# Shaping a nanobody against ribosomal protein uS8

The target is bacterial uS8, an RNA-binding protein of the small ribosomal subunit. The site considered here spans two helical stretches and a neighbouring strand and loop, a surface that mixes glutamates with basic and hydrophobic side chains.

Target sequence: MSVTDPIADLLTRIRNAYGAMHSTVTVSPSRMREALLHILDEEGYISGFSKDGDNIVVDLKYHENKAVVAGLKRVSKPGRRIYVGVKSIPSVQNGLGICILSTSRGILEGKKAAEIGVGGELLCEIW

Starting nanobody, a VHH of 117 residues: QVQLQESGGGLVQPGGSLRLSCAASGFTFSLSGMRWYRQAPGEEREFVAFIRWDGSRTNYADSVKGRFTISRDNGKNTLYLQMNSLKPEDTAVYFCVAIDLGHTASWGQGTQVTVSS

This is the structural model for those sequences.
């Protein structure tokens, strides 16, 4: 049985693990989850992730005993999808955060999507 | 198709330096995050360094921090690894790795670095 919103599930697991000051969080693999994790890793919001058996272990990142991630927001939901054009890609936290889009060119961080010249479904925001 | 060609490996004394290069083609290098990995004989591949597509952020394995510097020249489609203060433990095959927009890794053939004790 798969979760109804795998993106929301991933964000919730990460949020809860940070709130508990855990060093890692375990999530189920999927193409969507791995794409999001790759972006979080490249943007410096996690310390990495790896496969461990049938699961993915995400290494959470802290600076001076404070979570690097201040917030996570699920924007587009299965029952209420949100789409943005290139010019409408948001600047999260005045440029201090990121957004992640599903585009015709794949799952992309917002600034990369703008550089390519594509918009898409606004999946989430992280700051 | 994606092509990654590493160069600059060789034999070096402990405390020495090497600069690795990776020539990239067959994809949009300037939009790809790039990585170096290494593999010592009988061991699994180990993360070494990462650099963001625009060069604005880097990350390093704890074992190489302060000694290795990753950089890129998007005008030449080339990734670099400057390795200073080399130790015998750095002996490995070093791989250039690109993650495409579909989140699929492409690996180079590797270049051998040997630090003689």
């Amino acid at each position: 049985m798969s979760v109804t919103d795998p993106i929301a599930d991933l964000l919730t697991r990460i949020r809860n693990a940070y709130g508990a000051m855990h060093s890692t969080v375990t999530v189920s693999p999927s193409r969507m989850r791995e794409a999001l994790l790759h972006i979080l890793d490249e943007e410096g919001y996690i310390s990495g992730f790896s496969k461990d058996g049938d699961n993915i272990v995400v290494d959470l990142k802290y600076h001076e005993n404070k979570a690097v991630v201040a917030g996570l927001k699920r924007v587009s939901k299965p029952g209420r999808r949100i789409y943005v054009g290139v010019k409408s890609i948001p600047s999260v936290q005045n440029g201090l955060g990121i957004c992640i889009l599903s585009t015709s060119r794949g799952i992309l961080e917002g600034k990369k999507a703008a550089e390519i010249g594509v918009g898409g479904e606004l999946l989430c925001e992280i700051w | 198709q994606v092509q990654l060609q590493e160069s600059g490996g060789g034999l070096v004394q402990p405390g020495g330096s090497l600069r690795l290069s990776c020539a990239a083609s067959g994809f949009t290098f300037s939009l790809s995050g790039m990585r170096w990995y290494r593999q010592a004989p009988g061991e699994e591949r180990e993360f070494v360094a990462f650099i963001r597509w625009d060069g604005s952020r880097t990350n390093y394995a704890d074992s190489v921090k302060g000694r290795f510097t990753i950089s890129r020249d998007n005008g030449k489609n080339t990734l670099y690894l400057q390795m200073n203060s080399l130790k015998p433990e750095d002996t490995a095959v070093y791989f250039c790795v690109a993650i495409d927009l579909g989140h699929t890794a492409s690996w180079g053939q590797g270049t051998q670095v040997t630090v003689s004790s």

Every structure and outcome below comes from computational prediction of the binding interface, and none has been measured. Residues are numbered sequentially along each chain, without an antibody numbering scheme.

At the start, all three binding loops touch the target. In CDR1, L31 lies against target E115 and I116, and R35 forms a salt bridge with target E42. In CDR2, F50 rests on target E42, R52 pairs with target E43 and E109, W53 covers target K112 and E115, and R57 hydrogen-bonds to the backbone of target E42. In CDR3, L101 meets target I116, and H103 sits among target A35, H38 and I39. Each step modifies the best design so far, called the incumbent.

Step 1. Given R52D+W53E, the variant is expected to fall short of the starting design in binding uS8. These CDR2 substitutions put an aspartate where arginine paired with target E43 and E109, and remove the ring covering target K112 and E115. No reliable pose emerges, so the new contacts are unknown. Charge repulsion and lost packing are both plausible causes, and the starting design stays.

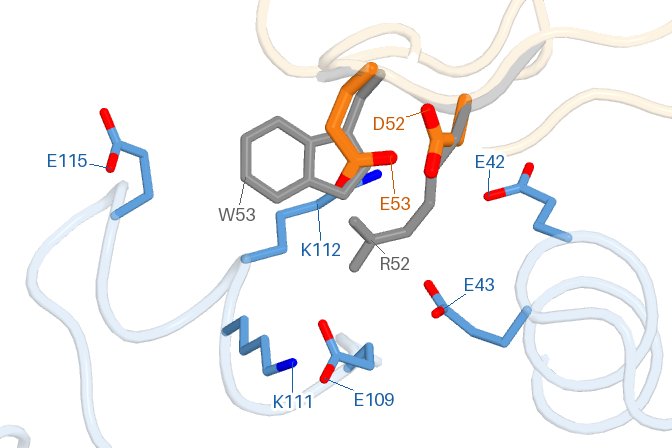
R52D+W53E laid onto the earlier pose, with old side chains in gray, new ones in orange, and target residues including E43, E109, K112 and E115 in blue. Only one of the repeated predictions is pictured each time, with dashes for its possible hydrogen bonds; the text goes by what most predictions agree on, which may be fewer bonds.

Step 2. Against the target, the G33A+L101I+H103F form is predicted to perform worse than the incumbent, and it is set aside. It cannot be placed with confidence. Binder H103 had hydrogen-bonded to the backbone of target I107, which a phenylalanine side chain cannot do. That may be the cost, but the altered branching beside target I116 and the added methyl near target E42 come in the same step.

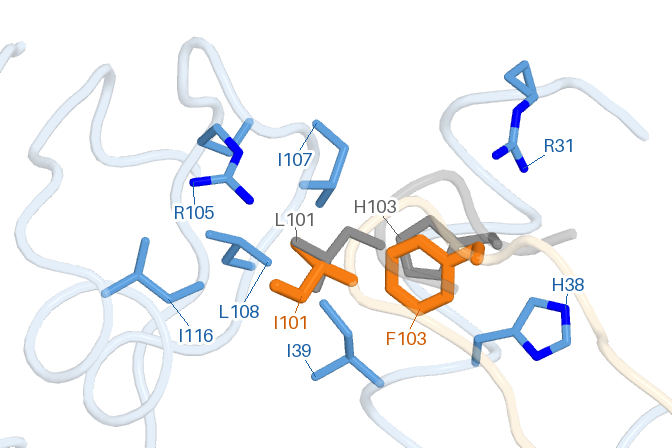
H103F and L101I, with target residues including H38, I39, I107 and I116.

Step 3. The computed binding call for R52L+H103Y is a large gain, making this the new incumbent. In CDR2, leucine gives up the salt bridges to target E43 and E109 and lies against target E42 and E43, whose side chains have nonpolar stems beneath their charged tips. In CDR3, tyrosine keeps histidine's contacts with target A35, H38 and I39, along with the hydrogen bond to target I107. Its larger ring may fill that spot better, though the credit cannot be divided between the substitutions.

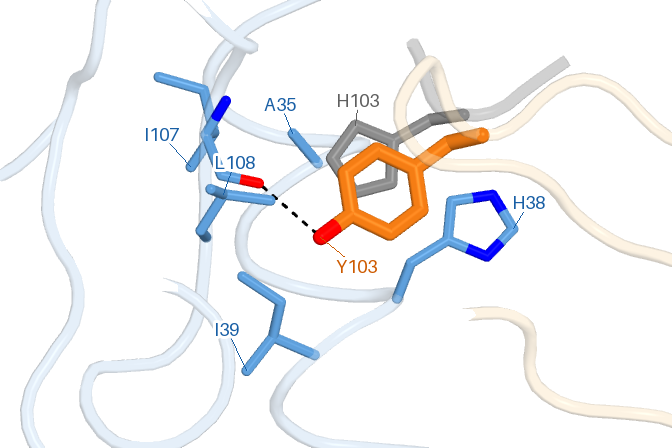
H103Y among target A35, H38, I39, I107 and L108.

Step 4. Next comes T28E, and the resulting nanobody is modelled as a tighter binder than the incumbent. The CDR1 threonine had no consistent contact, whereas the longer, negatively charged glutamate forms a salt bridge with R105 in a target loop. Binder I99 also settles against target H38. The new charge pair is the likeliest source of the gain, and E28 is carried forward.

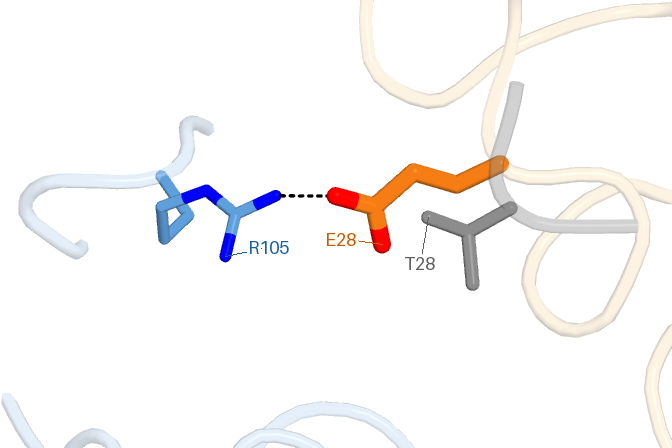
T28E beside target R105.

Step 5. With G33A+I99T+A105E, the variant is expected to surpass the incumbent, and all three substitutions are kept. In CDR1, alanine rests on target E42, which glycine only grazed. In CDR3, T99 gives up isoleucine's packing against target H38 and just brushes target E42, while binder position 105 makes no lasting contact before or after. Elsewhere, binder R35 switches its salt bridge from target E42 to D41, and binder L101 gains contact with target I116. The added methyl may fill a small gap, but no substitution is tested alone.

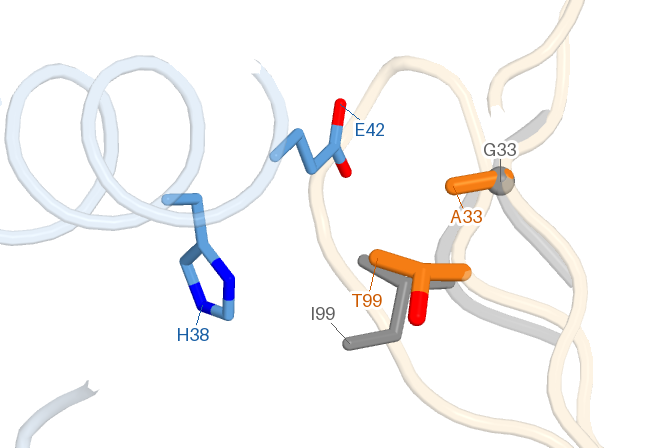
I99T and G33A with target H38 and E42.

Step 6. The L52I form is predicted to perform on a par with the incumbent. Isoleucine leans on target E42 just as leucine does, suggesting that this CDR2 position accepts either shape in a hydrophobic side chain of this size. The incumbent keeps L52.

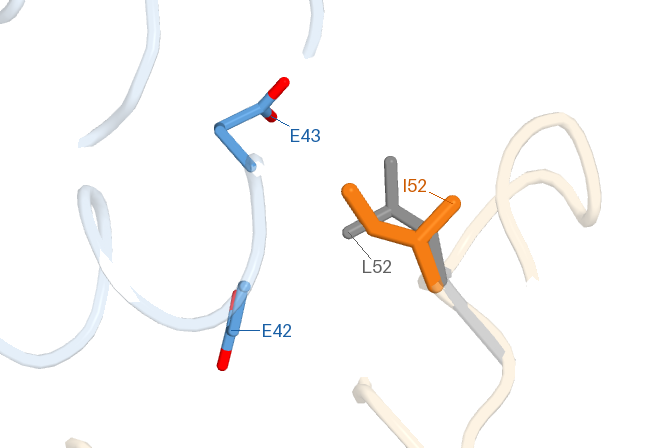
L52I next to target E42 and E43.

Step 7. For R35F, the binding prediction is a large loss. This CDR1 arginine had paired with target D41, and the variant has no dependable pose. Phenylalanine offers bulk without a charge or a hydrogen-bond donor, which probably suits the acidic patch poorly. Binder R35 stays.

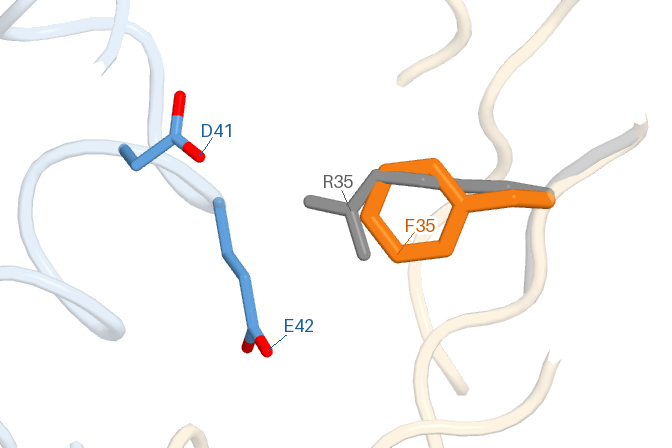
R35F laid onto the earlier pose, near target D41 and E42.

Step 8. Here L52R+T99I+Y103H is under evaluation, and the result is a looser predicted binder than the incumbent, which stands. All three substitutions restore starting residues. Binder R52 regains its salt bridges to target E43 and E109 but loses leucine's contact with target E42. Binder I99 only skims target H38 and E42, H103 keeps the same partners as tyrosine, and binder L101 picks up target L108. Restored salt bridges do not ensure a better design, perhaps because charged groups must shed water to form them.

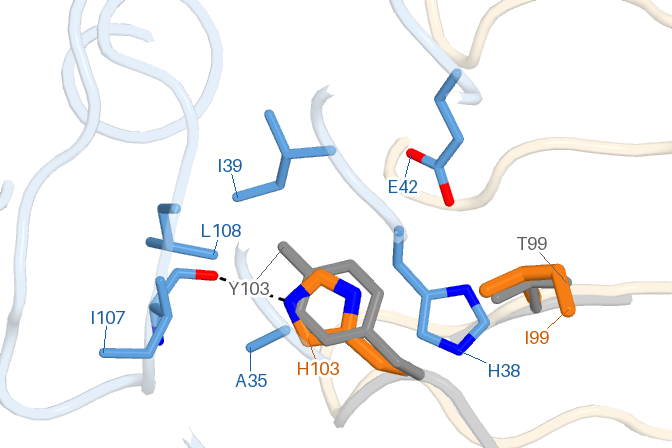
Y103H and T99I, with target residues including H38, I39, E42 and I107.

Step 9. Given L31A+L52V+T99Y, binding is expected to fall far short of the incumbent's, and the variant is dropped. Two hydrophobic side chains shrink: binder L31, which lay on target I116, and binder L52, which lay on target E42. Meanwhile a large ring replaces a threonine that scarcely reached target E42. Lost packing or crowding could be responsible, but there is no trustworthy pose to distinguish them.

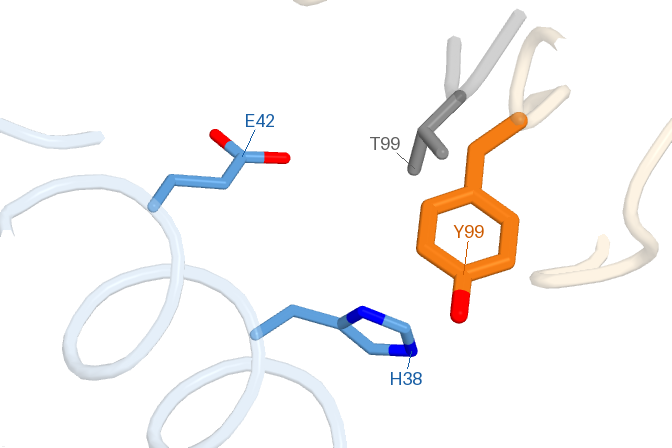
T99Y laid onto the earlier pose, with target H38 and E42.

Step 10. Against uS8, the E28T+L52R+Y103H form is computed to do worse than the incumbent, so it is not kept. Threonine at binder position 28 loses the salt bridge to target R105, while R52 and H103 resume their starting contacts. This undoes steps 3 and 4 together, and agrees with both. Since histidine and tyrosine touch the same target residues, the contacts do not reveal any difference between them.

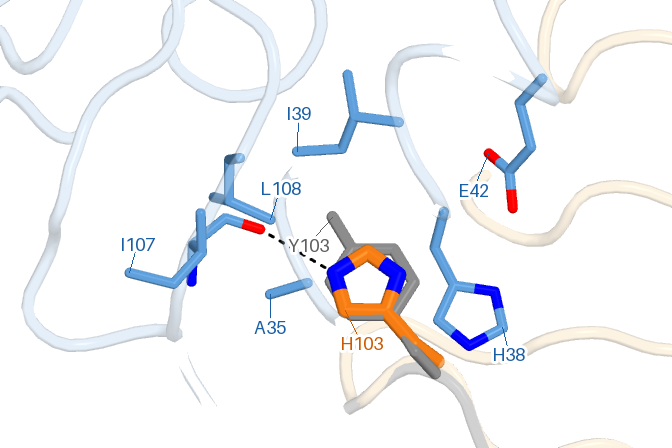
Y103H, with target residues including A35, H38, I39 and I107.

Step 11. The predicted binding call for L52T is a loss. The smaller, more polar threonine hardly reaches target E42. Other contacts shift too: binder A33 comes off target E42, binder R35 loses its salt bridge to target D41, and binder L101 trades target K112 for target R105. Read alongside L52I, this suggests that a larger hydrophobic side chain here helps seat the surrounding interface. Leucine remains.

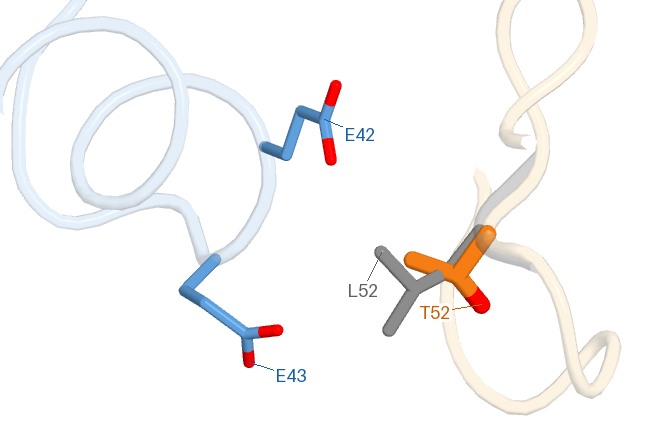
L52T beside target E42 and E43.

Step 12. The candidate is now L31W+F50V, modelled as a much looser binder than the incumbent. In CDR1, leucine had fitted against target I116 beside a backbone hydrogen bond to target K112, and tryptophan may be too large for that space. In CDR2, valine removes the ring that rested on target E42. No convincing pose is found, either substitution could be to blame, and neither is retained.

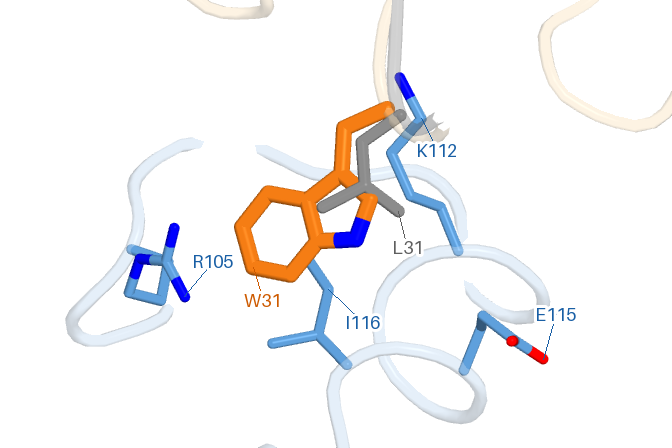
L31W laid onto the earlier pose, with target R105, K112, E115 and I116.

Step 13. With F50G+Y103R, the variant is expected to bind far less well than the incumbent, and it is discarded. The nanobody adopts a different pose, in which G50 merely brushes target L96 and R103 finds no stable partner. Gone are phenylalanine's contact with target E42 and tyrosine's with target A35, H38, I39 and I107. The rings probably help fix the nanobody's orientation, although their separate shares are unknown.

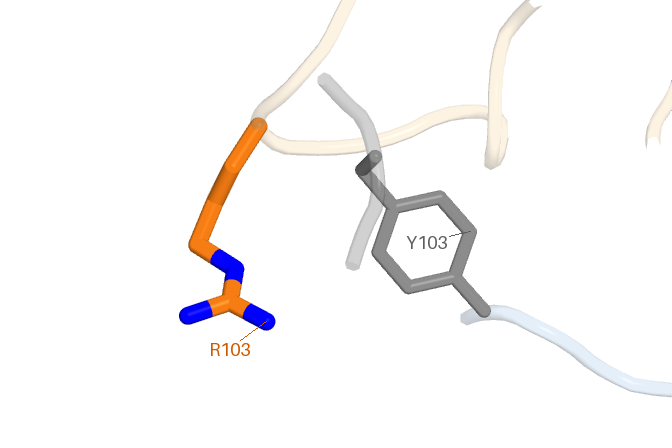
Y103R, with the old binder laid onto the new pose and no target residue near enough to draw.

Step 14. The R35A form is predicted to perform far worse than the incumbent, which is unchanged. Alanine cannot make the salt bridge to target D41, and the variant has no clear placement. A large and a small nonpolar replacement have now both fared badly, which points to arginine's charge and hydrogen bonding as what matters at this CDR1 position.

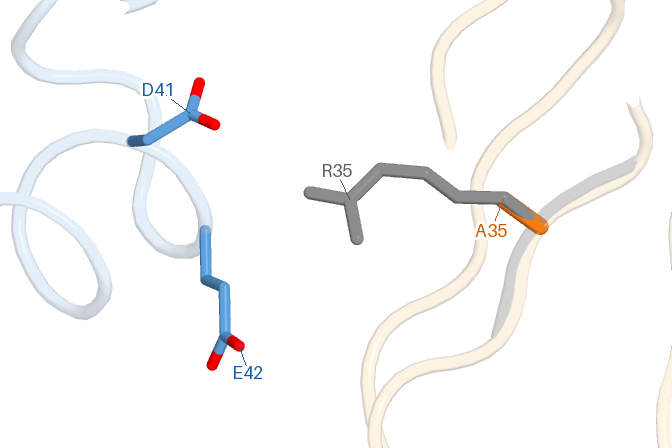
R35A laid onto the earlier pose, beside target D41 and E42.

Step 15. For F50E, the computed call is a large loss of binding, so F50 stays. The substitution replaces the CDR2 ring lying on target E42 with a negative charge, and no reliable pose results. It probably both removes a packing surface and introduces repulsion from the target's glutamate.

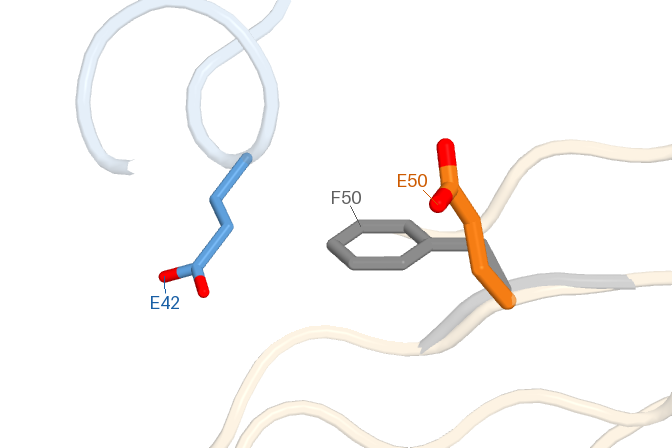
F50E laid onto the earlier pose, next to target E42.

The best design overall is the one from step 5, carrying T28E+G33A+R52L+I99T+H103Y+A105E. It is predicted to bind far better than the starting nanobody, and its interface is modelled with confidence.

Final sequence: QVQLQESGGGLVQPGGSLRLSCAASGFEFSLSAMRWYRQAPGEEREFVAFILWDGSRTNYADSVKGRFTISRDNGKNTLYLQMNSLKPEDTAVYFCVATDLGYTESWGQGTQVTVSS

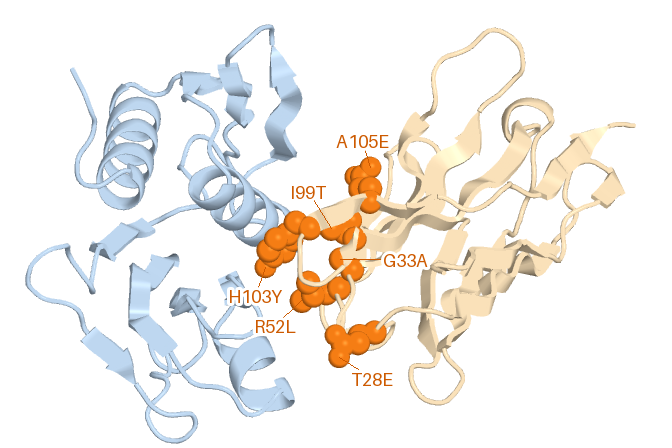
The final complex, with the target in pale blue, the binder in pale orange, and side chains that differ from the start as orange spheres.

The predictions favor a binder that surrounds target E42 with nonpolar groups: alanine at binder position 33, phenylalanine at 50, and leucine or isoleucine at 52. They also favor specific charge pairs, with binder R35 facing target D41 and binder E28 facing target R105. At binder position 103, the best design has a tyrosine that both fits against target A35, H38 and I39 and hydrogen-bonds to the backbone of target I107. Binder L31, W53 and L101 cover the target helix from K111 to I116, while binder R57 holds the backbone of target E42.

The evidence is most direct at binder positions 28, 35, 50 and 52, each of which is changed alone. There, the predictions argue against giving up the glutamate at 28, making 35 nonpolar, putting an acid at 50, or shrinking 52 to threonine. Combined substitutions suggest, less firmly, that it is also best to avoid resizing L31 or stripping position 103 of its ring or its hydrogen-bond donor.